# Nanobody changes at the surface of a TetR-family regulator

The binder covered a largely helical surface of a TetR-family transcriptional regulator from Actinomycetes, where hydrophobic side chains lay among charged ones. All structures and binding outcomes here were computational predictions, and none came from an assay.

Target sequence: MSAPSLRARVRTEMIEEIKAAARRRLATDGADLSLRGVARDLGIVASALYRYFPSRDDLLTTLILEGYESLGAAAASAAAAPPDDDYRGRWLAACTAVRDWALAHPAEYGLLYGSPVPGYKAPADTIGPASVVVLLLSDIATEAAAAGHIDPPPASTPLPTPVRTDLRALIERRIQTEQLTGNLPEDVLDRVFAGWTQLFGLINFEIFGRLDGTIEARAEYFTHHMTLMADLVGLPDTPERYRATT

Starting nanobody sequence: EVQLVESGGGLVQPGGSLRLSCAASGVTGRILLAGWFRQAPGKGREFVATHKSIFRGERTNYADSVKGRFTISRDNAGNSVYLQMNSLRAEDTAVYYCLFAVLDRTKFLGSLPYWGQGTQVTVSS

Computed backbone of the complex, before any changes:
């Protein structure tokens, strides 16, 4: 039997146990969790833990990356359930899955989107994973635009030139790397970003108690606002829903 | 290092069929998109078909000129992409390129494109 195979299996299991213990401590300690506390929970000496995670920052980075992956997977899975041409349904399913994830994982959500952790600098390789939700929302809008189905509200304020420049650079990079056919107008991407920021803004206010005593119908309010954002982006209603309301 | 190996091109009569394959090796990140593009002599590279896979979401998209005739698919591991081409026409003659776009972990909304070397498809009587 190969010693590297056994050694690799033990290492993997220990890493998973350390991560699980660390996640439990996030609920009580937040980002102030200590490697010594985690080692104590596992019944091991702290020096043994450092073989797997040389610093608290390495452990935090691992938890952050896995949090983004878990969140992105939940949103993408939900967005896959509606029919391909139900762009609004896919948008609402993605947004609702993000909220459901945050409610199910409030400590992890706080690590990702809460207050900055003093002395912690997230590595550059967290930037792409952090953008998966807005990538998914942008793709829904891009598909609707390519199919000729984007119908945004009339007459919007012109984008300031520096904002248009930033959005154009993002669009051009995606065209070059994903070879997208059809145009995603800069104004549509701007509105996707408005929906994206409203999504996380509402969830943050809910998770961190800012809606207490004001909006108690949280799920209904959330769905209402994500529908308003879908309208702002110009995502079409289903034909049956549209006929029923006109 | 990422390597894309294309196969399945060739000479075929109008109305015939071909199946293109592209196998990716050395991919160390999440594949966001796999697809096929083509370039006829003297023309620019043209979109044919894509298969997007963000985590568990899977979506296909086709150029209008190939809808109903071409089908893109991927294997379960997602490291190979296929293009079934039926009812081939003379205007389908081109070099066909596969594309894999991989999530760039270091860029906001970022991806890294990888292209195959191309395989010739010739539709001629």

Residues were numbered sequentially along each chain, not by an antibody scheme. Each mutant was built on the current lead, initially the starting nanobody, and compared with it.

## CDR3 along the target helices

The first mutant changed T to H at position 106, where threonine packed against target A124 and D125. The predicted verdict was neutral, and the lead was retained. Histidine touched the same residues, suggesting that its ring added little.

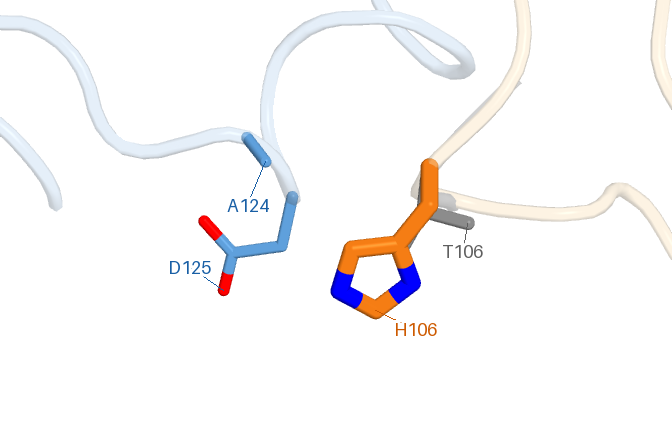
T to H at position 106 beside target A124 and D125, with the old side chain gray, the new one orange and target residues blue. These views use one predicted model apiece and draw its polar contacts as dashes; the discussion ignores those that don't recur across predictions.

The next combined R to V at position 105 with S to N at position 111. Arginine lay against target D125 and P129, with backbone hydrogen bonds to I127 and G128; serine hydrogen-bonded to target T177 and touched E178. The pair was predicted to hurt binding and was dropped. Valine kept those contacts, while asparagine lost E178. Removing a positive charge near target D125 may also have mattered, but neither change was isolated.

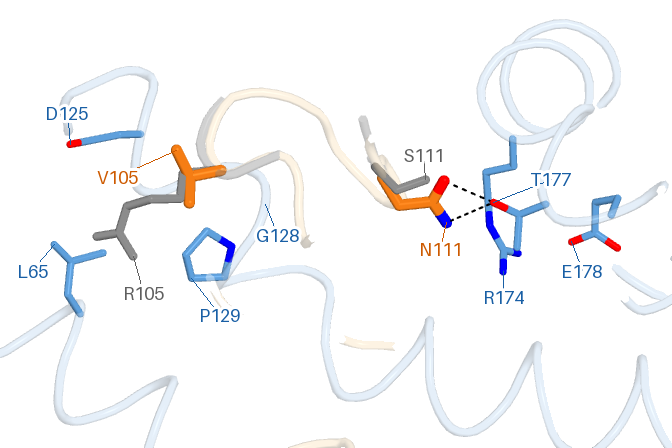
R to V at position 105 and S to N at position 111, with target D125, P129, T177 and E178.

Another mutant paired K to E at position 107 with L to F at position 109. Lysine grazed target I127, G128 and S131; leucine contacted target V134, L135 and F193, with a backbone hydrogen bond to S131. Predicted affinity was raised, and this became the lead. Glutamate formed a salt bridge with target R173, while phenylalanine additionally reached S138, L170, R174 and L189. Either charge pairing or fuller hydrophobic packing could have contributed.

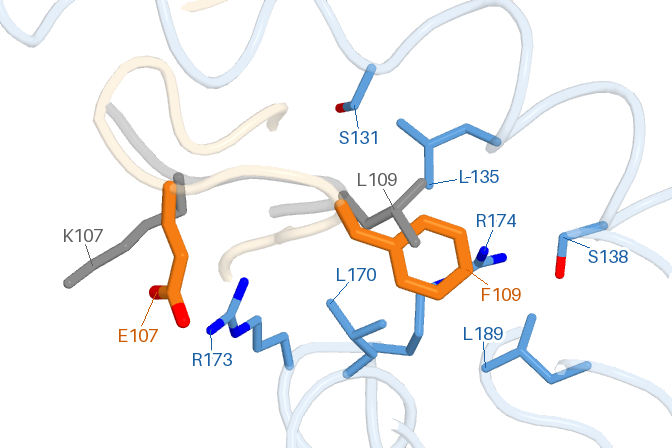
K to E at position 107 and L to F at position 109, with target L135, L170, R173 and L189.

L to I at position 103 was then combined with S to F at position 111. Leucine rested on target G128 and P129, and serine now hydrogen-bonded to the backbone of target R173 and I175. The modelled binder was less potent and was discarded. Isoleucine lost P129, while phenylalanine traded the hydrogen bonds for packing on target L135, R174 and T177. The bulky ring may have shifted the loop, although the two effects could not be separated.

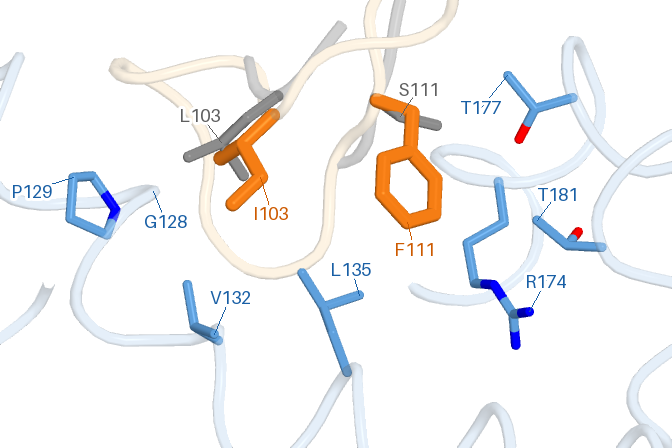
L to I at position 103 and S to F at position 111, with target G128, P129, L135 and R174.

L to K at position 103 alone replaced the same leucine over target G128 and P129. Under this change, predicted affinity went down sharply, and the lead stood. No reliable binding arrangement emerged, so contacts could not explain the loss. A charged group may have been costly on this uncharged patch.

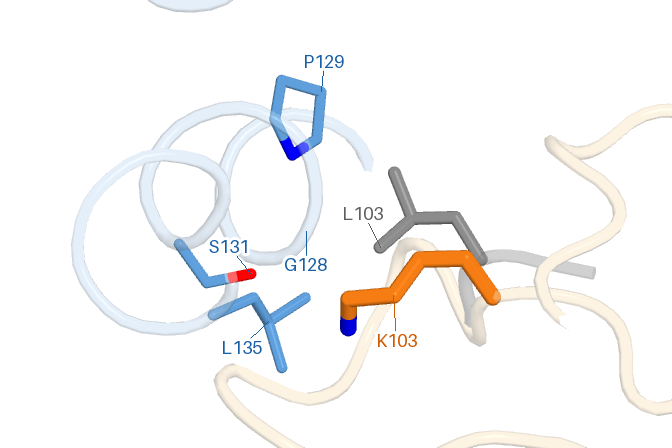
L to K at position 103, with target G128, P129, S131 and L135.

## CDR2 and the neighbouring CDR3 loop

R to L at position 56 replaced an arginine with no consistent target contact. The computed verdict was a gain, and the mutant became the lead. Leucine packed against target D139. A compact nonpolar side chain may have settled there more readily than a long, flexible one, despite the nearby negative charge.

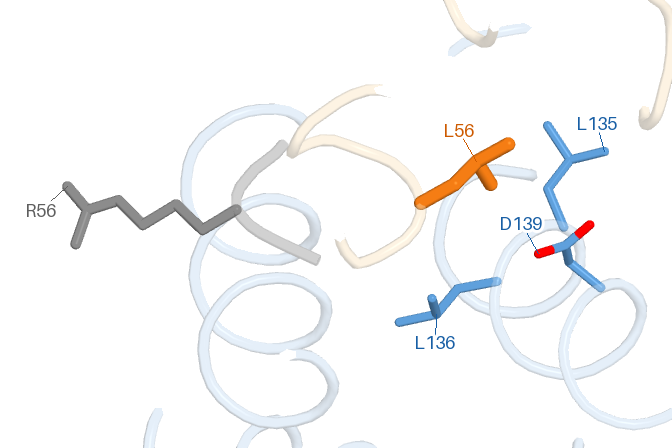
R to L at position 56, with the old binder overlaid on the new pose beside target L135, L136 and D139.

L to V at position 56 was paired with S to Y at position 111. Leucine touched target D139, while serine bonded to the backbone of target R173 and I175. The changes were predicted to hurt binding and were not kept. Valine made no lasting contact, probably being too short. Tyrosine gave up serine's bonds, packed on target L135 and R174, and hydrogen-bonded to D139. Either change could have been responsible.

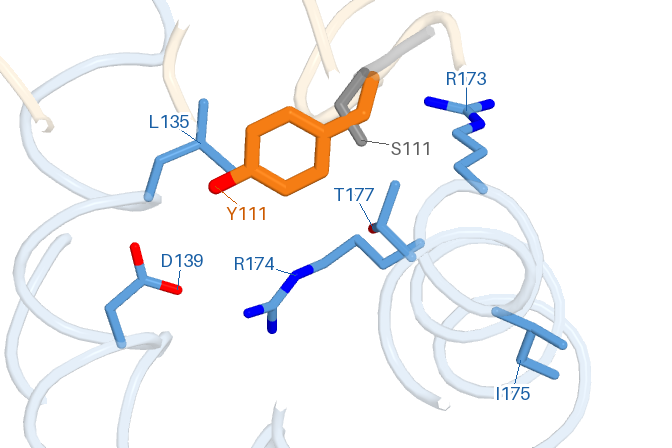
S to Y at position 111, with target L135, D139, R173, R174 and I175.

## The CDR3 tip and the hydrophobic patch

The next mutant carried F to S at position 108 and G to L at position 110. Phenylalanine nestled against target A130, S131, V134, F193 and W196, with a backbone hydrogen bond to R173; glycine only brushed target R173. Predicted affinity was greatly lowered, and both changes were dropped. Serine merely skimmed target I127 and S131, while leucine packed on R173. Lost aromatic packing was a likely cause, though replacing glycine could also have strained the loop.

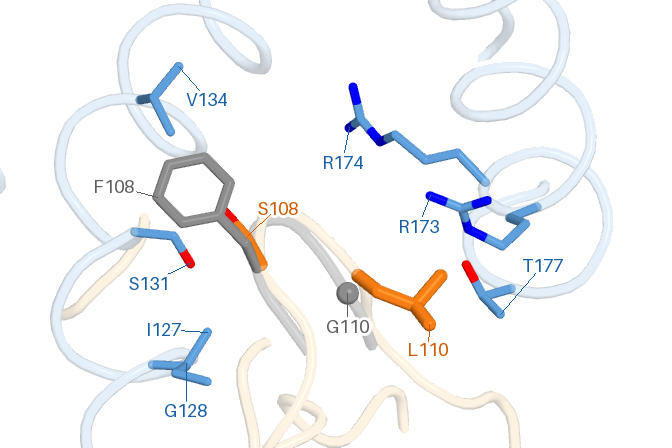
F to S at position 108 and G to L at position 110, with target I127, S131, V134 and R173.

F to Y at position 109 altered the ring lying among target V134, L135, L170, L189 and F193. The binder was predicted to be about equally potent, so phenylalanine stayed. Tyrosine preserved the contacts and added a hydrogen bond to target S138, which perhaps only repaid the cost of taking its hydroxyl out of water.

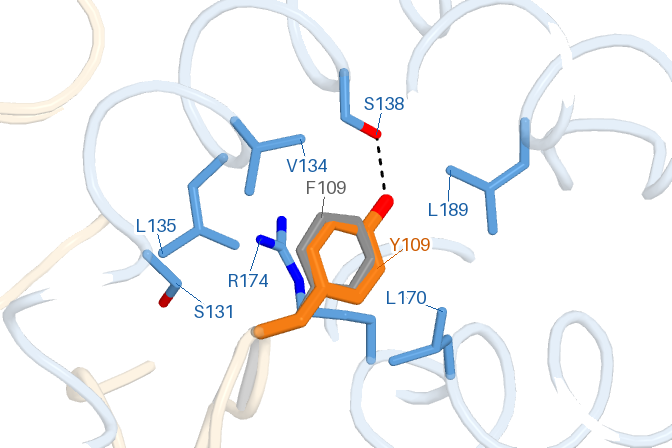
F to Y at position 109, with target V134, L135, S138, L170 and L189.

I to V at position 54 accompanied F to V at position 109. Isoleucine scarcely reached target A76, while phenylalanine occupied the hydrophobic patch. Under these changes, predicted affinity held roughly steady, and the lead was unchanged. Binder V54 remained marginal, and V109 kept only target L135, R174 and the backbone bond to S131. New contacts from binder L32 and R105 may have compensated, but a ring at 109 appeared dispensable.

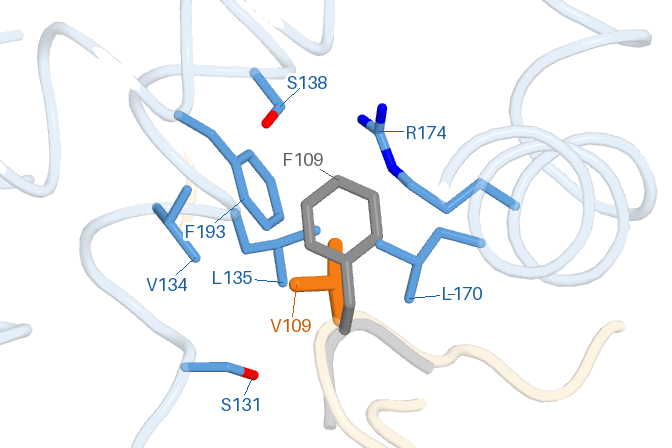
F to V at position 109, with target S131, V134, L135, R174 and F193.

F to Y at position 108 added a hydroxyl to the ring touching target V134, F193 and W196. The predicted verdict was a loss, and phenylalanine was retained. Tyrosine left those residues and lay against target I127 and S131, keeping the backbone bond to R173. The site probably could not accommodate the polar hydroxyl.

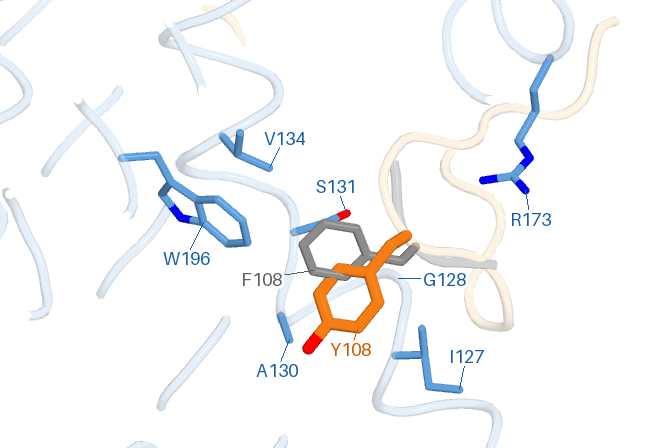
F to Y at position 108, with target I127, S131, V134 and W196.

## Around target R173, I175 and G128

A to N at position 101 replaced an alanine packed against target I175. The change was predicted to be neutral for binding and was not adopted. Asparagine hydrogen-bonded to target T177, while binder L33 and S111 lost interactions with target I175, suggesting an even exchange.

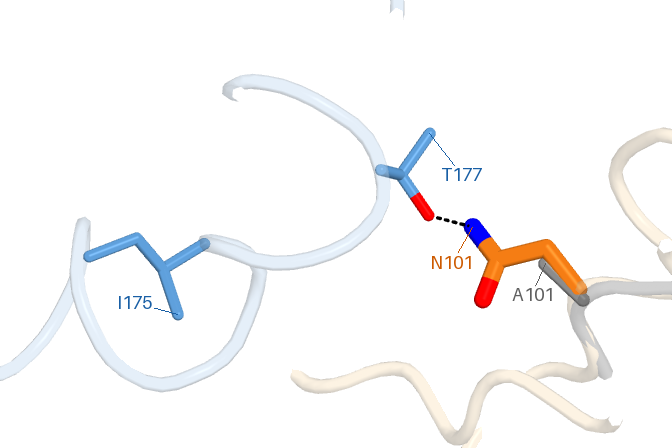
A to N at position 101, with target I175 and T177.

E to W at position 107 replaced the glutamate paired with target R173. Modelled affinity was lowered, so glutamate stayed. Tryptophan still packed against R173 but could form no salt bridge, and binder F108 lost target F193. This suggested that the charge mattered more than bulk.

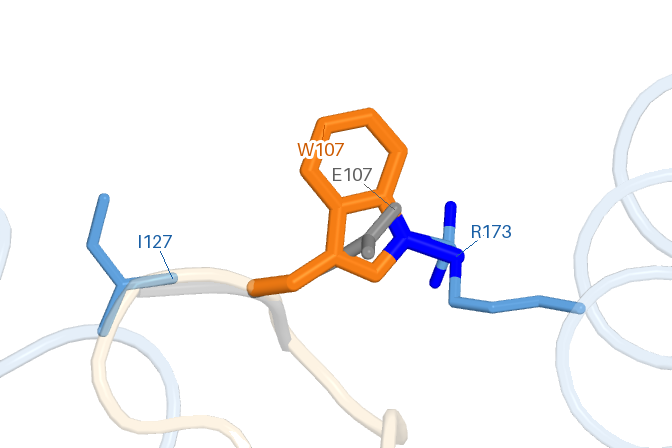
E to W at position 107, with target I127 and R173.

S to I at position 111 removed the serine bonded to the backbone of target R173 and I175. The computed potency was about equal, and the lead was kept. Isoleucine lost those bonds and packed on target L135 instead. The bonds therefore seemed replaceable, and their loss alone was unlikely to explain the results with aromatic residues here.

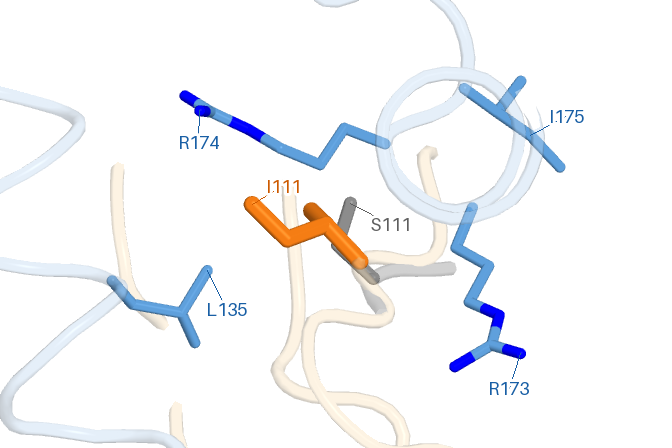
S to I at position 111, with target L135, R173, R174 and I175.

L to V at position 33, in CDR1, was combined with L to K at position 103. These leucines touched target I175 and G128, respectively. Under the pair, predicted affinity went down, and neither was kept. Valine moved to target L180, while lysine touched target G128 and L135 and hydrogen-bonded to S131. Lysine was the likelier cause, given its earlier result alone, though valine's share was unknown.

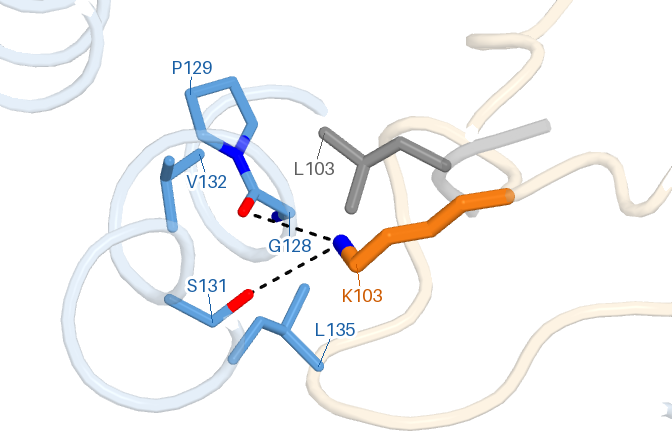
L to K at position 103, with target G128, S131 and L135.

## What the target favored

The best design carried R to L at position 56, K to E at position 107 and L to F at position 109. It was predicted to bind far better than the starting nanobody, with a confidently modelled interface.

Final sequence: EVQLVESGGGLVQPGGSLRLSCAASGVTGRILLAGWFRQAPGKGREFVATHKSIFLGERTNYADSVKGRFTISRDNAGNSVYLQMNSLRAEDTAVYYCLFAVLDRTEFFGSLPYWGQGTQVTVSS

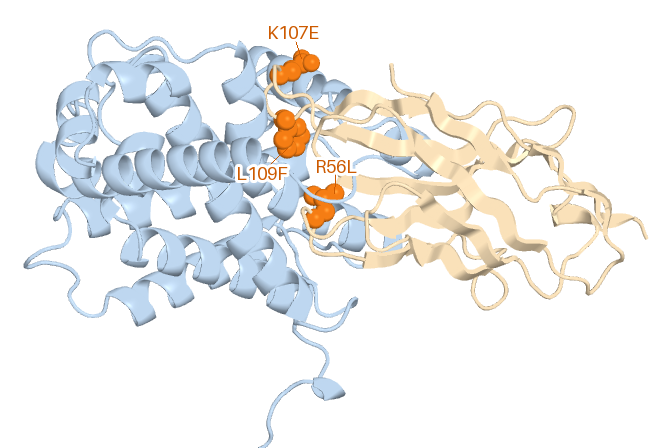
The final complex, with the target pale blue, the binder pale orange and side chains differing from the start shown as orange spheres.

The predictions favored phenylalanine at binder position 108 against target V134, F193 and W196, an acidic residue at 107 facing target R173, and leucine at 56 and 103, beside target D139 and G128 respectively. Position 109 accepted phenylalanine, tyrosine or, alongside another change, valine. Positions 101, 106 and 111 each tolerated a substitution without gain. Binder R30, K52, R59 and R105 formed salt bridges to acidic target residues, though their individual contributions were not isolated.

The predictions disfavored lysine at binder position 103, tryptophan at 107 and tyrosine at 108. Serine at 108 and aromatic residues at 111 also appeared best avoided, although these were tested only with other changes.